Mutations in a nanobody designed against a helix-turn-helix protein

The starting design was a 122-residue nanobody (VHH) set against a helix-turn-helix domain-containing protein from Mycobacteriales, or possibly one domain of it. All structures and binding changes described here were predicted by a computational model, and none was observed experimentally.

Target sequence: MSTQRQPFAFAVPNPETRREIAQAVADGIPPEQLAAEFSISEATVRAYHSEFAGTQRRVQLLTADDREQILAGVRRGARSRYVRQYGEGVVDEICRAAGIPVD

Starting design: QVQLAESGGGLVQAGGSLRLSCAASGRTGNLYLTGWFRQAPGKERDFVAGITWRSGKKYYADSVKGRFTITRDNYKNTLYLQMDSLKPEDTAVYYCKGRVPDVDLAIEYDVWGQGTLVTVSS

A model of the two together, with the target as the first chain:
Amino acid sequence: MSTQRQPFAFAVPNPETRREIAQAVADGIPPEQLAAEFSISEATVRAYHSEFAGTQRRVQLLTADDREQILAGVRRGARSRYVRQYGEGVVDEICRAAGIPVD
Amino acid sequence: QVQLAESGGGLVQAGGSLRLSCAASGRTGNLYLTGWFRQAPGKERDFVAGITWRSGKKYYADSVKGRFTITRDNYKNTLYLQMDSLKPEDTAVYYCKGRVPDVDLAIEYDVWGQGTLVTVSS
């Protein structure tokens, strides 16, 4: 049996599903309905929305050079490095806009 | 630029039906039509119905569940709201909403229609 400490895990593990939940809140869908559908708390739904809104602000402030570095790095297989530097949400949004699969 | 235009509003007796349409025009290639809202005189704009873009799941305000049906035609870039069993409380200006990605900035912004008036008489 294992006493190994579990690393952090999201209640909704798929990042695209978390993004869809966040967007649904932004689109006006009631958080309580989303919470019921995904079997998570309303607080978790609102946290996904808050994180997405913050990610959008950070993406908006990136320079053209930052965006180019992220894309070039992801294309050459160095995604993890840029996730550490910019955060997973920022890297995912940049990749999505460029047509690069997020998963 | 993207423009949204609602149609199908009008005057109807309580218990009647209307079908609203929301058509998108302009640079619509990345547009996502997401939902319907309504605003009664002197009140805030309230959520009516929405569709998630990835999964296509539909959500409704409690006050309209079972009476209203949202559908989206992605081929025609058109959003519909079928409104059955209308009540005077449904009287409002109805707005459709979409979301447009800005691919250069990798962000998204909202776009709204001009609204269509629905009046339900008793």

Residues are numbered sequentially along each chain, without an antibody numbering scheme. The binder's CDR2 loop gathered around the target's Glu20 and extended to its Glu37, while framework residues Phe37 and Phe47 lay against the target loop spanning Gly28 to Pro30. CDR3 formed salt bridges with the target's Arg19 and Asp27 and reached its Val59, Gln60 and Ile94. Each step mutated the binder and was compared with the best design so far.

Step 1. Ser55Tyr and Tyr59Trp changed two CDR2 residues. Ser55 had hydrogen bonded to the target's Glu20, and Tyr59 had packed against its Ile29, Gln33 and Leu34. Incorporating the pair was predicted to reduce affinity. Trp59 added contact with the target's Glu37, but Tyr55 merely rested against Glu20, and the binder's Thr52 lost its hold on that carboxylate. The missing hydrogen bonds may have outweighed the extra packing.

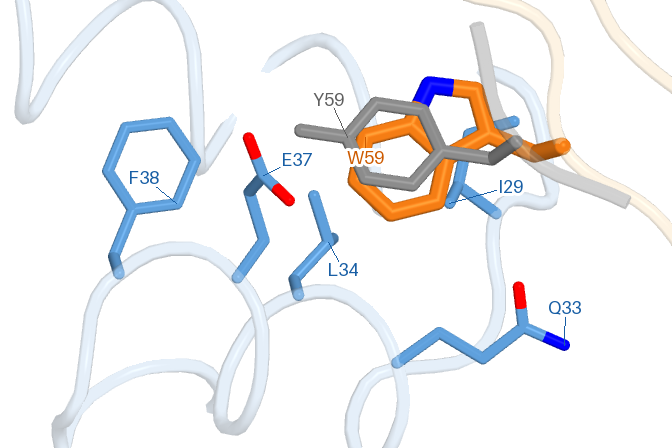
Tyr59Trp near the target's Ile29, Gln33, Leu34 and Glu37, with the old side chain in gray, the new one in orange and target residues in blue. The close-ups each come from a single predicted structure, whose polar contacts are dashed; the text follows the consensus of the predictions, so the two can differ.

Step 2. Thr52Gln replaced a CDR2 hydrogen bond partner of the target's Glu20, and Arg99Gln replaced a CDR3 residue that touched the target's Gln23 and formed a salt bridge with its Asp27. For this variant, the predicted strength of binding shrank sharply. The model could not place the binder reliably. Disturbing polar contacts at both acidic residues was a plausible cause.

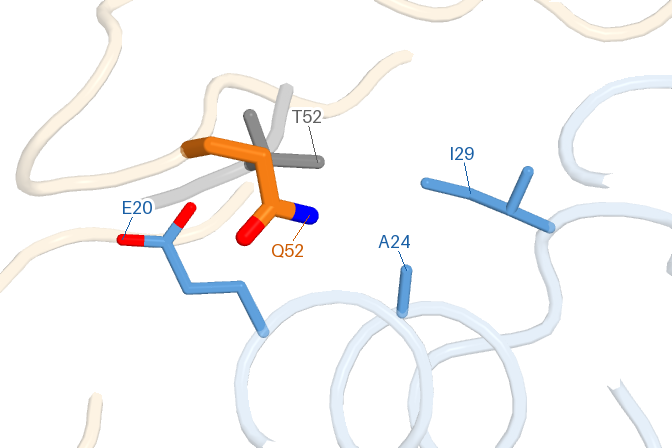
Thr52Gln beside the target's Glu20, Ala24 and Ile29.

Step 3. Ser55Lys was paired with Tyr59Trp, again altering the serine bonded to the target's Glu20 and the tyrosine lying on its Ile29, Gln33 and Leu34. With these mutations, modelled binding weakened greatly, and no dependable arrangement of the complex emerged. Only position 55 differed from step 1, so lysine appeared less suitable than tyrosine in this background, despite a charge complementary to Glu20.

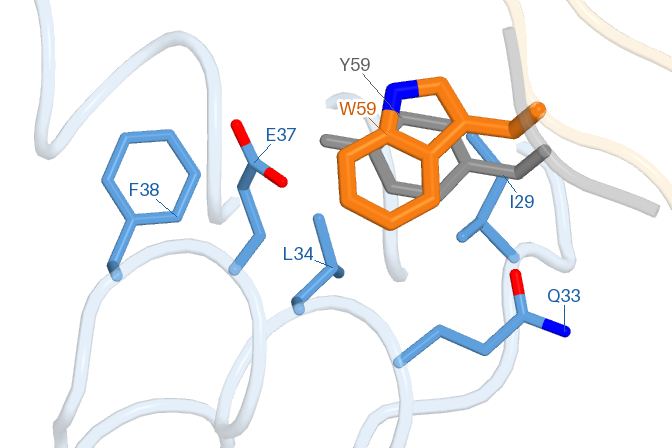
Tyr59Trp among the target's Ile29, Gln33, Leu34 and Glu37.

Step 4. Thr52Leu and Ser55Val exchanged both hydroxyl side chains bonded to the target's Glu20 for hydrocarbons. Incorporating them was predicted to reduce affinity severely. Both new residues reached the target's Phe38, and Leu52 still touched Glu20, but neither side chain could donate a hydrogen bond. Covering a carboxylate while removing its partners was probably costly.

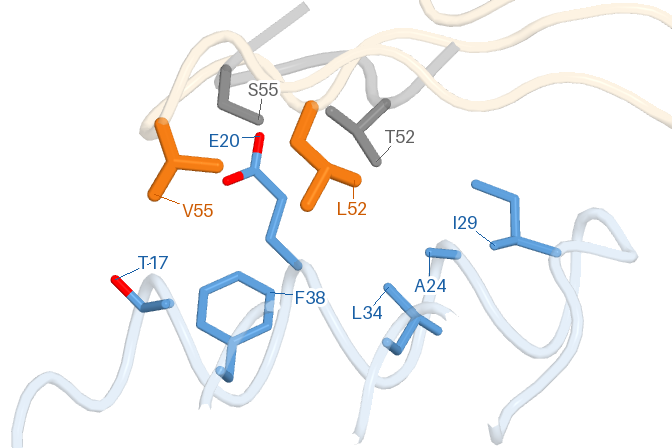
Thr52Leu and Ser55Val near the target's Glu20 and Phe38.

Step 5. Thr34Ser shortened a CDR1 residue resting on the target's Asp27, and Gly50Leu added a side chain where CDR2 had only grazed the target's Ile29. For this variant, the computed strength of binding fell. Ser34 nearly lost contact, while Leu50 pressed against Asp27 and Ile29. The binder's Lys97 lost its hydrogen bond to the backbone of the target's Ala26, suggesting that the added bulk had shifted a close fit.

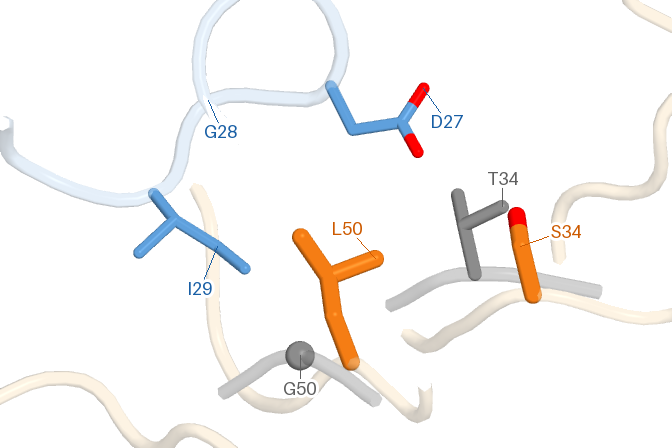
Gly50Leu and Thr34Ser facing the target's Asp27, Gly28 and Ile29.

Step 6. Arg54Tyr replaced a CDR2 residue that contacted the target's Glu16 and hydrogen bonded to its Thr17 and Glu20. Leu105Gln changed a CDR3 residue at the fringe of the target's Val59 and Arg67. With the pair, predicted binding weakened. Tyr54 retained only packing against Glu20, and Gln105 stayed peripheral. A rigid ring may have fitted this acidic surface poorly.

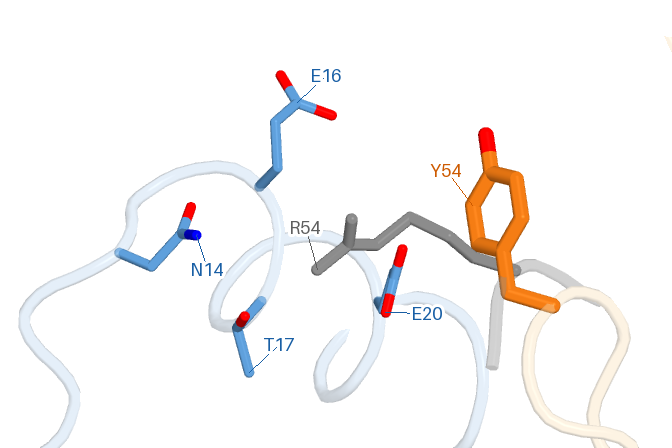
Arg54Tyr near the target's Glu16, Thr17 and Glu20.

Step 7. Leu105Ile and Ile107Trp both lay in CDR3, where Leu105 had brushed the target's Val59 and Arg67 and Ile107 had packed against its Val59 and Gln60. Incorporating them lowered the predicted affinity. Ile105 settled against Arg67, while Trp107 lay on the target's Gln56 and Gln60 and left Val59. The indole may have been too large for this spot.

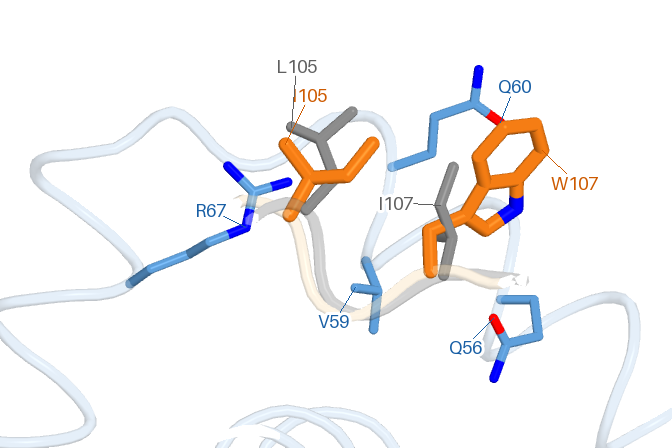
Ile107Trp and Leu105Ile along the target's Gln56, Val59, Gln60 and Arg67.

Step 8. Tyr59Val and Ile107Tyr altered the residues covering, respectively, the target's Ile29, Gln33 and Leu34 and its Val59 and Gln60. For this variant, the predicted strength of binding persisted at about the same level. Val59 of the binder kept Ile29 and Gln33 and reached the target's Glu37, while Tyr107 only skimmed Gln60. Neither original side chain seemed essential, although new hydrogen bonds from the binder's Asp62 and Lys97 may have offset losses.

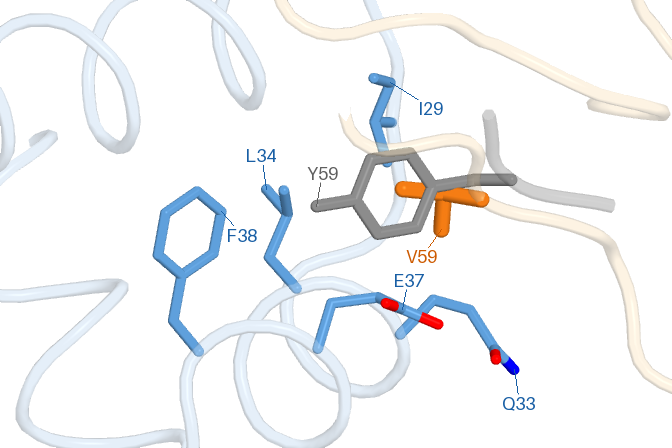
Tyr59Val beside the target's Ile29, Gln33, Leu34 and Glu37.

Step 9. Tyr59Phe removed the hydroxyl from the ring on the target's Ile29, Gln33 and Leu34, and Ile107Thr shrank the residue on its Val59 and Gln60. With both mutations, modelled binding held roughly steady. Phe59 preserved the tyrosine's contacts and added the target's Glu37, while Thr107 kept only Gln60. Position 59 apparently contributed through packing, with little need for the hydroxyl.

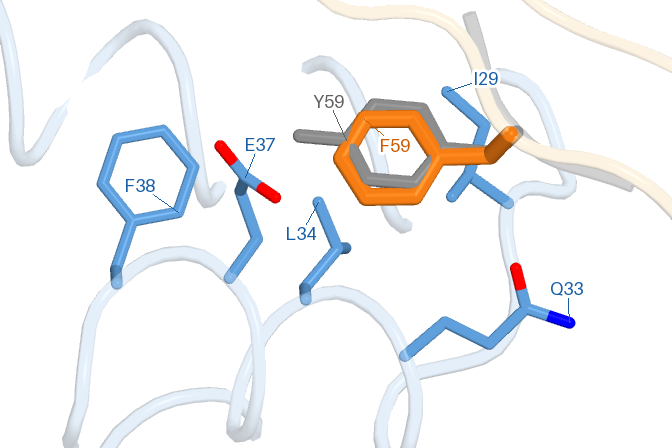
Tyr59Phe against the target's Ile29, Gln33, Leu34 and Glu37.

Step 10. Thr52His and Arg54Tyr put rings in place of two residues hydrogen bonded to the target's Glu20, the arginine having also touched its Glu16 and Thr17. Incorporating them was predicted to reduce affinity. Both rings lay against Glu20 without bonding to it, and the binder's unchanged Ser55 lost its bonds as well. The bulkier residues probably disrupted the loop's fit around the carboxylate.

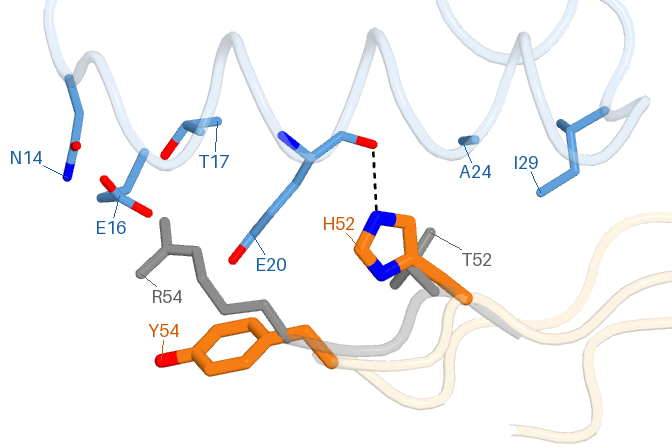
Arg54Tyr and Thr52His around the target's Glu16, Thr17 and Glu20.

Step 11. Gly50Tyr enlarged the position bordering the target's Ile29, and Glu108Leu removed a CDR3 salt bridge to the target's Arg19 and a hydrogen bond to its Gln23. For this variant, the expected strength of binding shrank. Tyr50 contacted the target's Ala24 and Ile29 and hydrogen bonded to its Asp27, while Leu108 made little contact. As in step 5, filling position 50 coincided with loss of the Lys97 bond to the target's Ala26, which again suggested crowding.

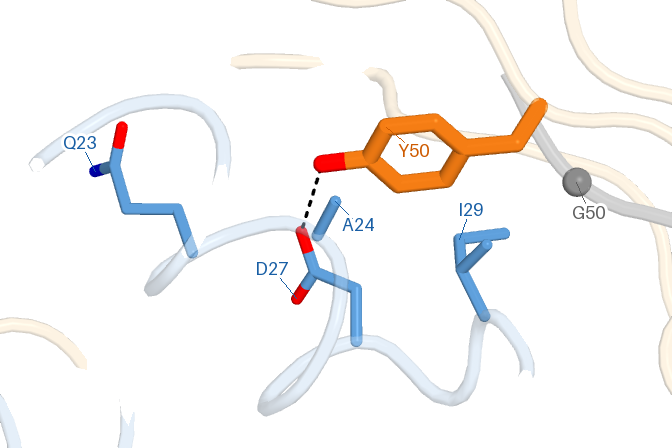
Gly50Tyr facing the target's Ala24, Asp27 and Ile29.

Step 12. Arg54Gly removed the side chain lying along the target's Glu16, Thr17 and Glu20, and Asp104Asn neutralized a CDR3 residue in marginal contact with its Arg67. With these mutations, predicted binding was essentially unchanged. Gly54 scarcely reached Glu20, and Asn104 remained marginal. The arginine thus seemed dispensable, and the setbacks with Tyr54 more likely reflected the ring or its accompanying mutations.

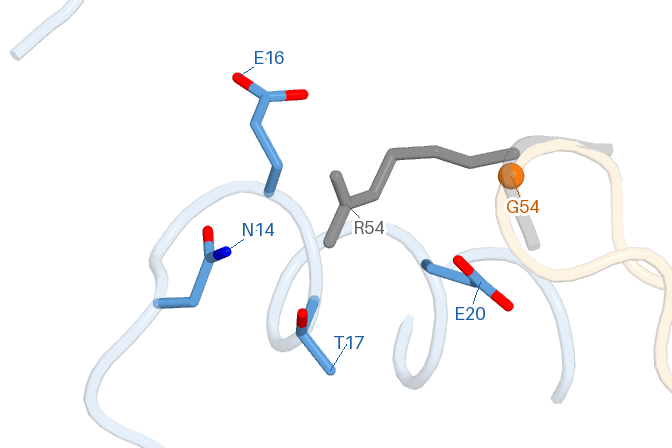
Arg54Gly near the target's Glu16, Thr17 and Glu20.

Step 13. Trp53Glu replaced a CDR2 residue hydrogen bonded to the target's Gln23, and Leu105Arg replaced the leucine at the edge of its Val59 and Arg67. Incorporating the pair was predicted to boost affinity, and both mutations were carried forward. Glu53 made only slight contact with the target's Glu20, as did Arg105 with its Val59, Gln60 and Arg67. The binder's Lys97 and Glu108 also lost their salt bridges, so the contacts did not explain the gain.

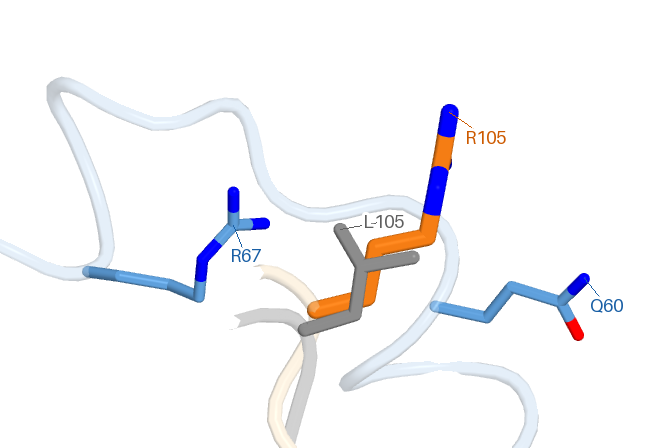
Leu105Arg near the target's Gln60 and Arg67.

Step 14. Tyr32Arg changed a CDR1 residue that grazed the target's Asp27, and Tyr59Asn changed the ring now spanning its Ile29, Gln33, Leu34 and Glu37. For this variant, the computed strength of binding dropped steeply. Arg32 found no stable partner, and Asn59 retained only Ile29. Since valine and phenylalanine had been tolerated at 59, the loss of nonpolar packing was a likely contributor, though Arg32 may have shared responsibility.

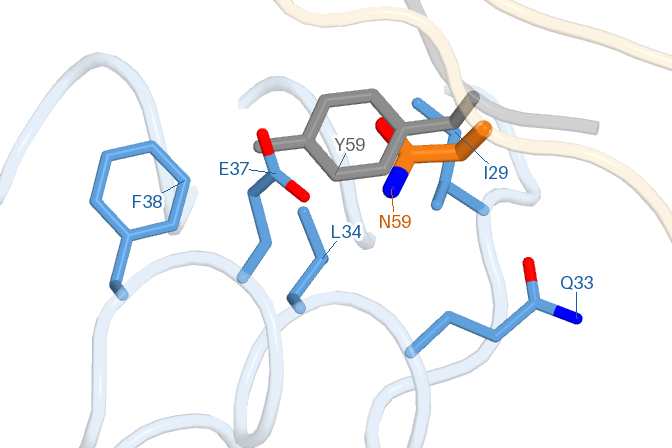
Tyr59Asn beside the target's Ile29, Gln33, Leu34 and Glu37.

Step 15. Pro101Leu and Asp110Gly changed two CDR3 residues that had no persistent target contact in the best design so far. With the pair, predicted binding improved, and both mutations were kept. Leu101 packed against the target's Ala97, while Gly110 made no lasting contact. The binder's Glu108 regained its bonds to the target's Arg19 and Gln23 and added a backbone hydrogen bond with its Gln56. The new hydrophobic contact may have helped, as may removing an acid that had started out near the target's Asp27.

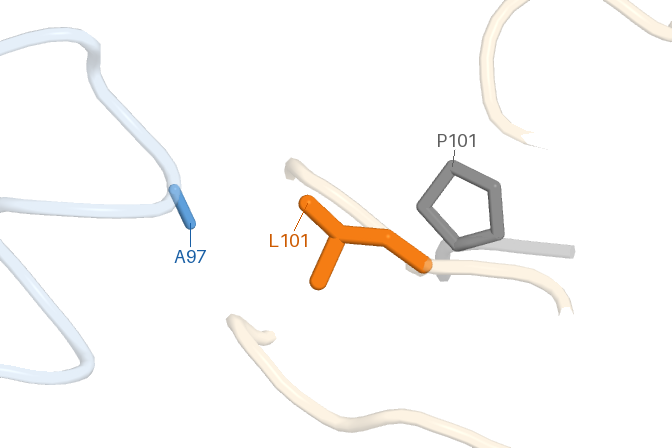
Pro101Leu next to the target's Ala97.

Step 16. Tyr59Phe and Ile107Leu were conservative changes to the residues covering, respectively, the target's Ile29, Gln33, Leu34 and Glu37 and its Val59 and Gln60. Incorporating them left the predicted affinity about the same, and they were not kept. Both new side chains preserved those contacts, and Leu107 added the target's Gln56. Similar size and hydrophobicity probably made them near equivalents.

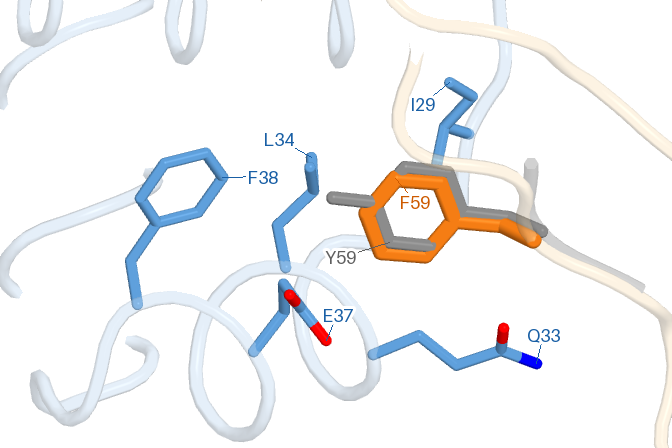
Tyr59Phe among the target's Ile29, Gln33, Leu34 and Glu37.

Step 17. Ser55Leu replaced the serine bonded to the target's Glu20, and Glu108Leu replaced the glutamate bonded to its Arg19, Gln23 and Gln56. For this variant, the modelled strength of binding remained similar, and the best design so far was unchanged. Leu55 packed against Glu20 and the target's Phe38, and Leu108 against its Phe52 and Gln56. Each kept its backbone hydrogen bond, which, together with the new packing, may have compensated for the lost side-chain bonds.

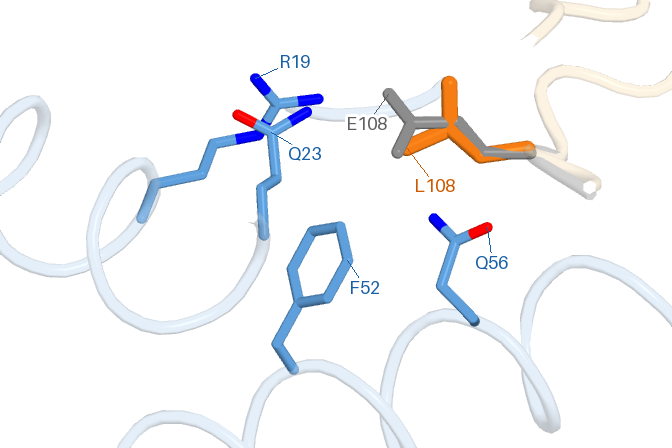
Glu108Leu near the target's Arg19, Gln23, Phe52 and Gln56.

Step 18. Ala106Leu enlarged the CDR3 residue resting on the target's Ile94, and Glu108Pro removed the partner of its Arg19, Gln23 and Gln56. With these mutations, predicted binding weakened. Leu106 left Ile94 for the target's Val59, Arg67 and Ala97, and Pro108 merely touched Gln56. Proline lacks a backbone amide hydrogen and restricts the chain, which may explain why it lost the bond that Leu108 had preserved.

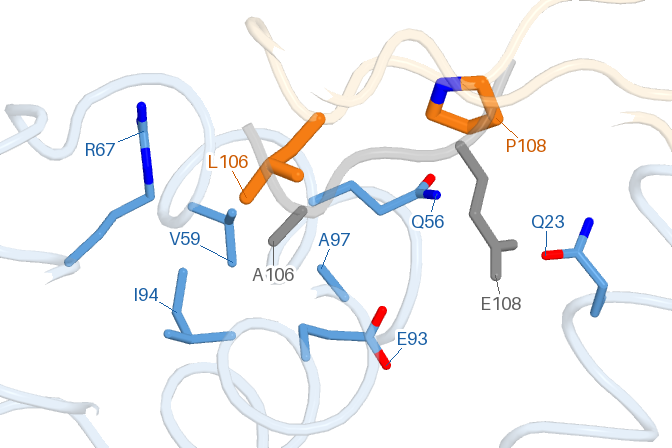
Ala106Leu and Glu108Pro near the target's Gln56, Val59, Arg67, Ile94 and Ala97.

Step 19. Ser55Arg replaced the serine hydrogen bonded to the target's Glu20, and Ala106Leu again replaced the alanine on its Ile94. Incorporating them was predicted to reduce affinity. Arg55 formed a salt bridge with Glu20 but lost the backbone bond, and the binder's Lys57 lost its salt bridge to the target's Glu37. Leu106 again abandoned Ile94, hinting that this position had little spare room.

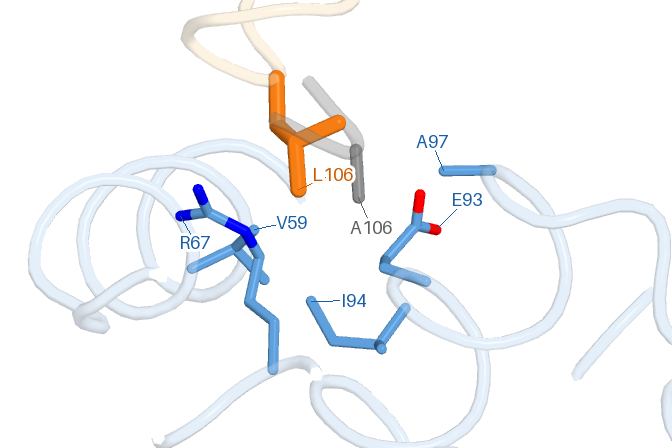
Ala106Leu near the target's Val59, Arg67, Ile94 and Ala97.

The best design overall came from step 15 and carried Trp53Glu, Pro101Leu, Leu105Arg and Asp110Gly. It was predicted to bind far better than the starting design, with a confidently modelled interface.

Final design: QVQLAESGGGLVQAGGSLRLSCAASGRTGNLYLTGWFRQAPGKERDFVAGITERSGKKYYADSVKGRFTITRDNYKNTLYLQMDSLKPEDTAVYYCKGRVLDVDRAIEYGVWGQGTLVTVSS

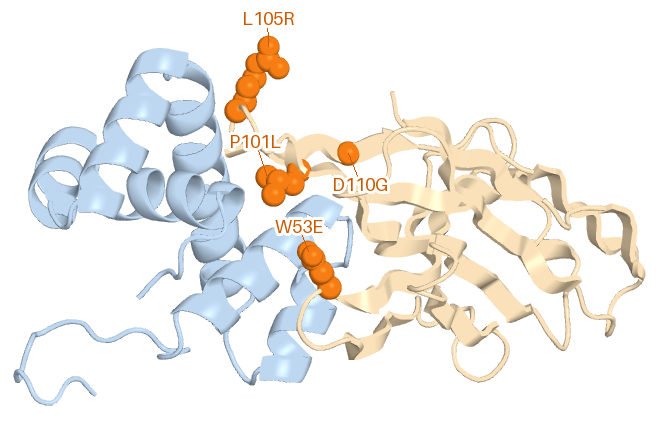
The whole final complex, with the target in pale blue, the binder in pale orange and the side chains that differ from the start as orange spheres.

Because mutations came in pairs, preferences at single positions remained inferences. The predictions favored a compact CDR2 hydrogen bonded to the target's Glu20, with threonine at binder position 52 and a residue at 55 that preserved the backbone bond, as serine and leucine did. Position 59 suited tyrosine, phenylalanine or valine against the target's Ile29 and Gln33. The favored design also retained the binder's Phe37 and Phe47 on the target's Gly28 loop, Lys57 at its Glu37, and Lys97 and Arg99 at its Asp27.

In CDR3, the predictions favored a small residue at 106 against the target's Ile94, and Leu101 together with Gly110. Position 108 accepted glutamate or a leucine that kept the backbone bond to the target's Gln56, and 107 tolerated several side chains. Glu53 with Arg105 was favored for reasons that remained unclear. Variants with bulk at 50, 52 or 106, tyrosine at 54, a long basic side chain at 55, asparagine at 59, tryptophan at 59 or 107, or proline at 108 were all predicted to bind less well, even when they gained contacts.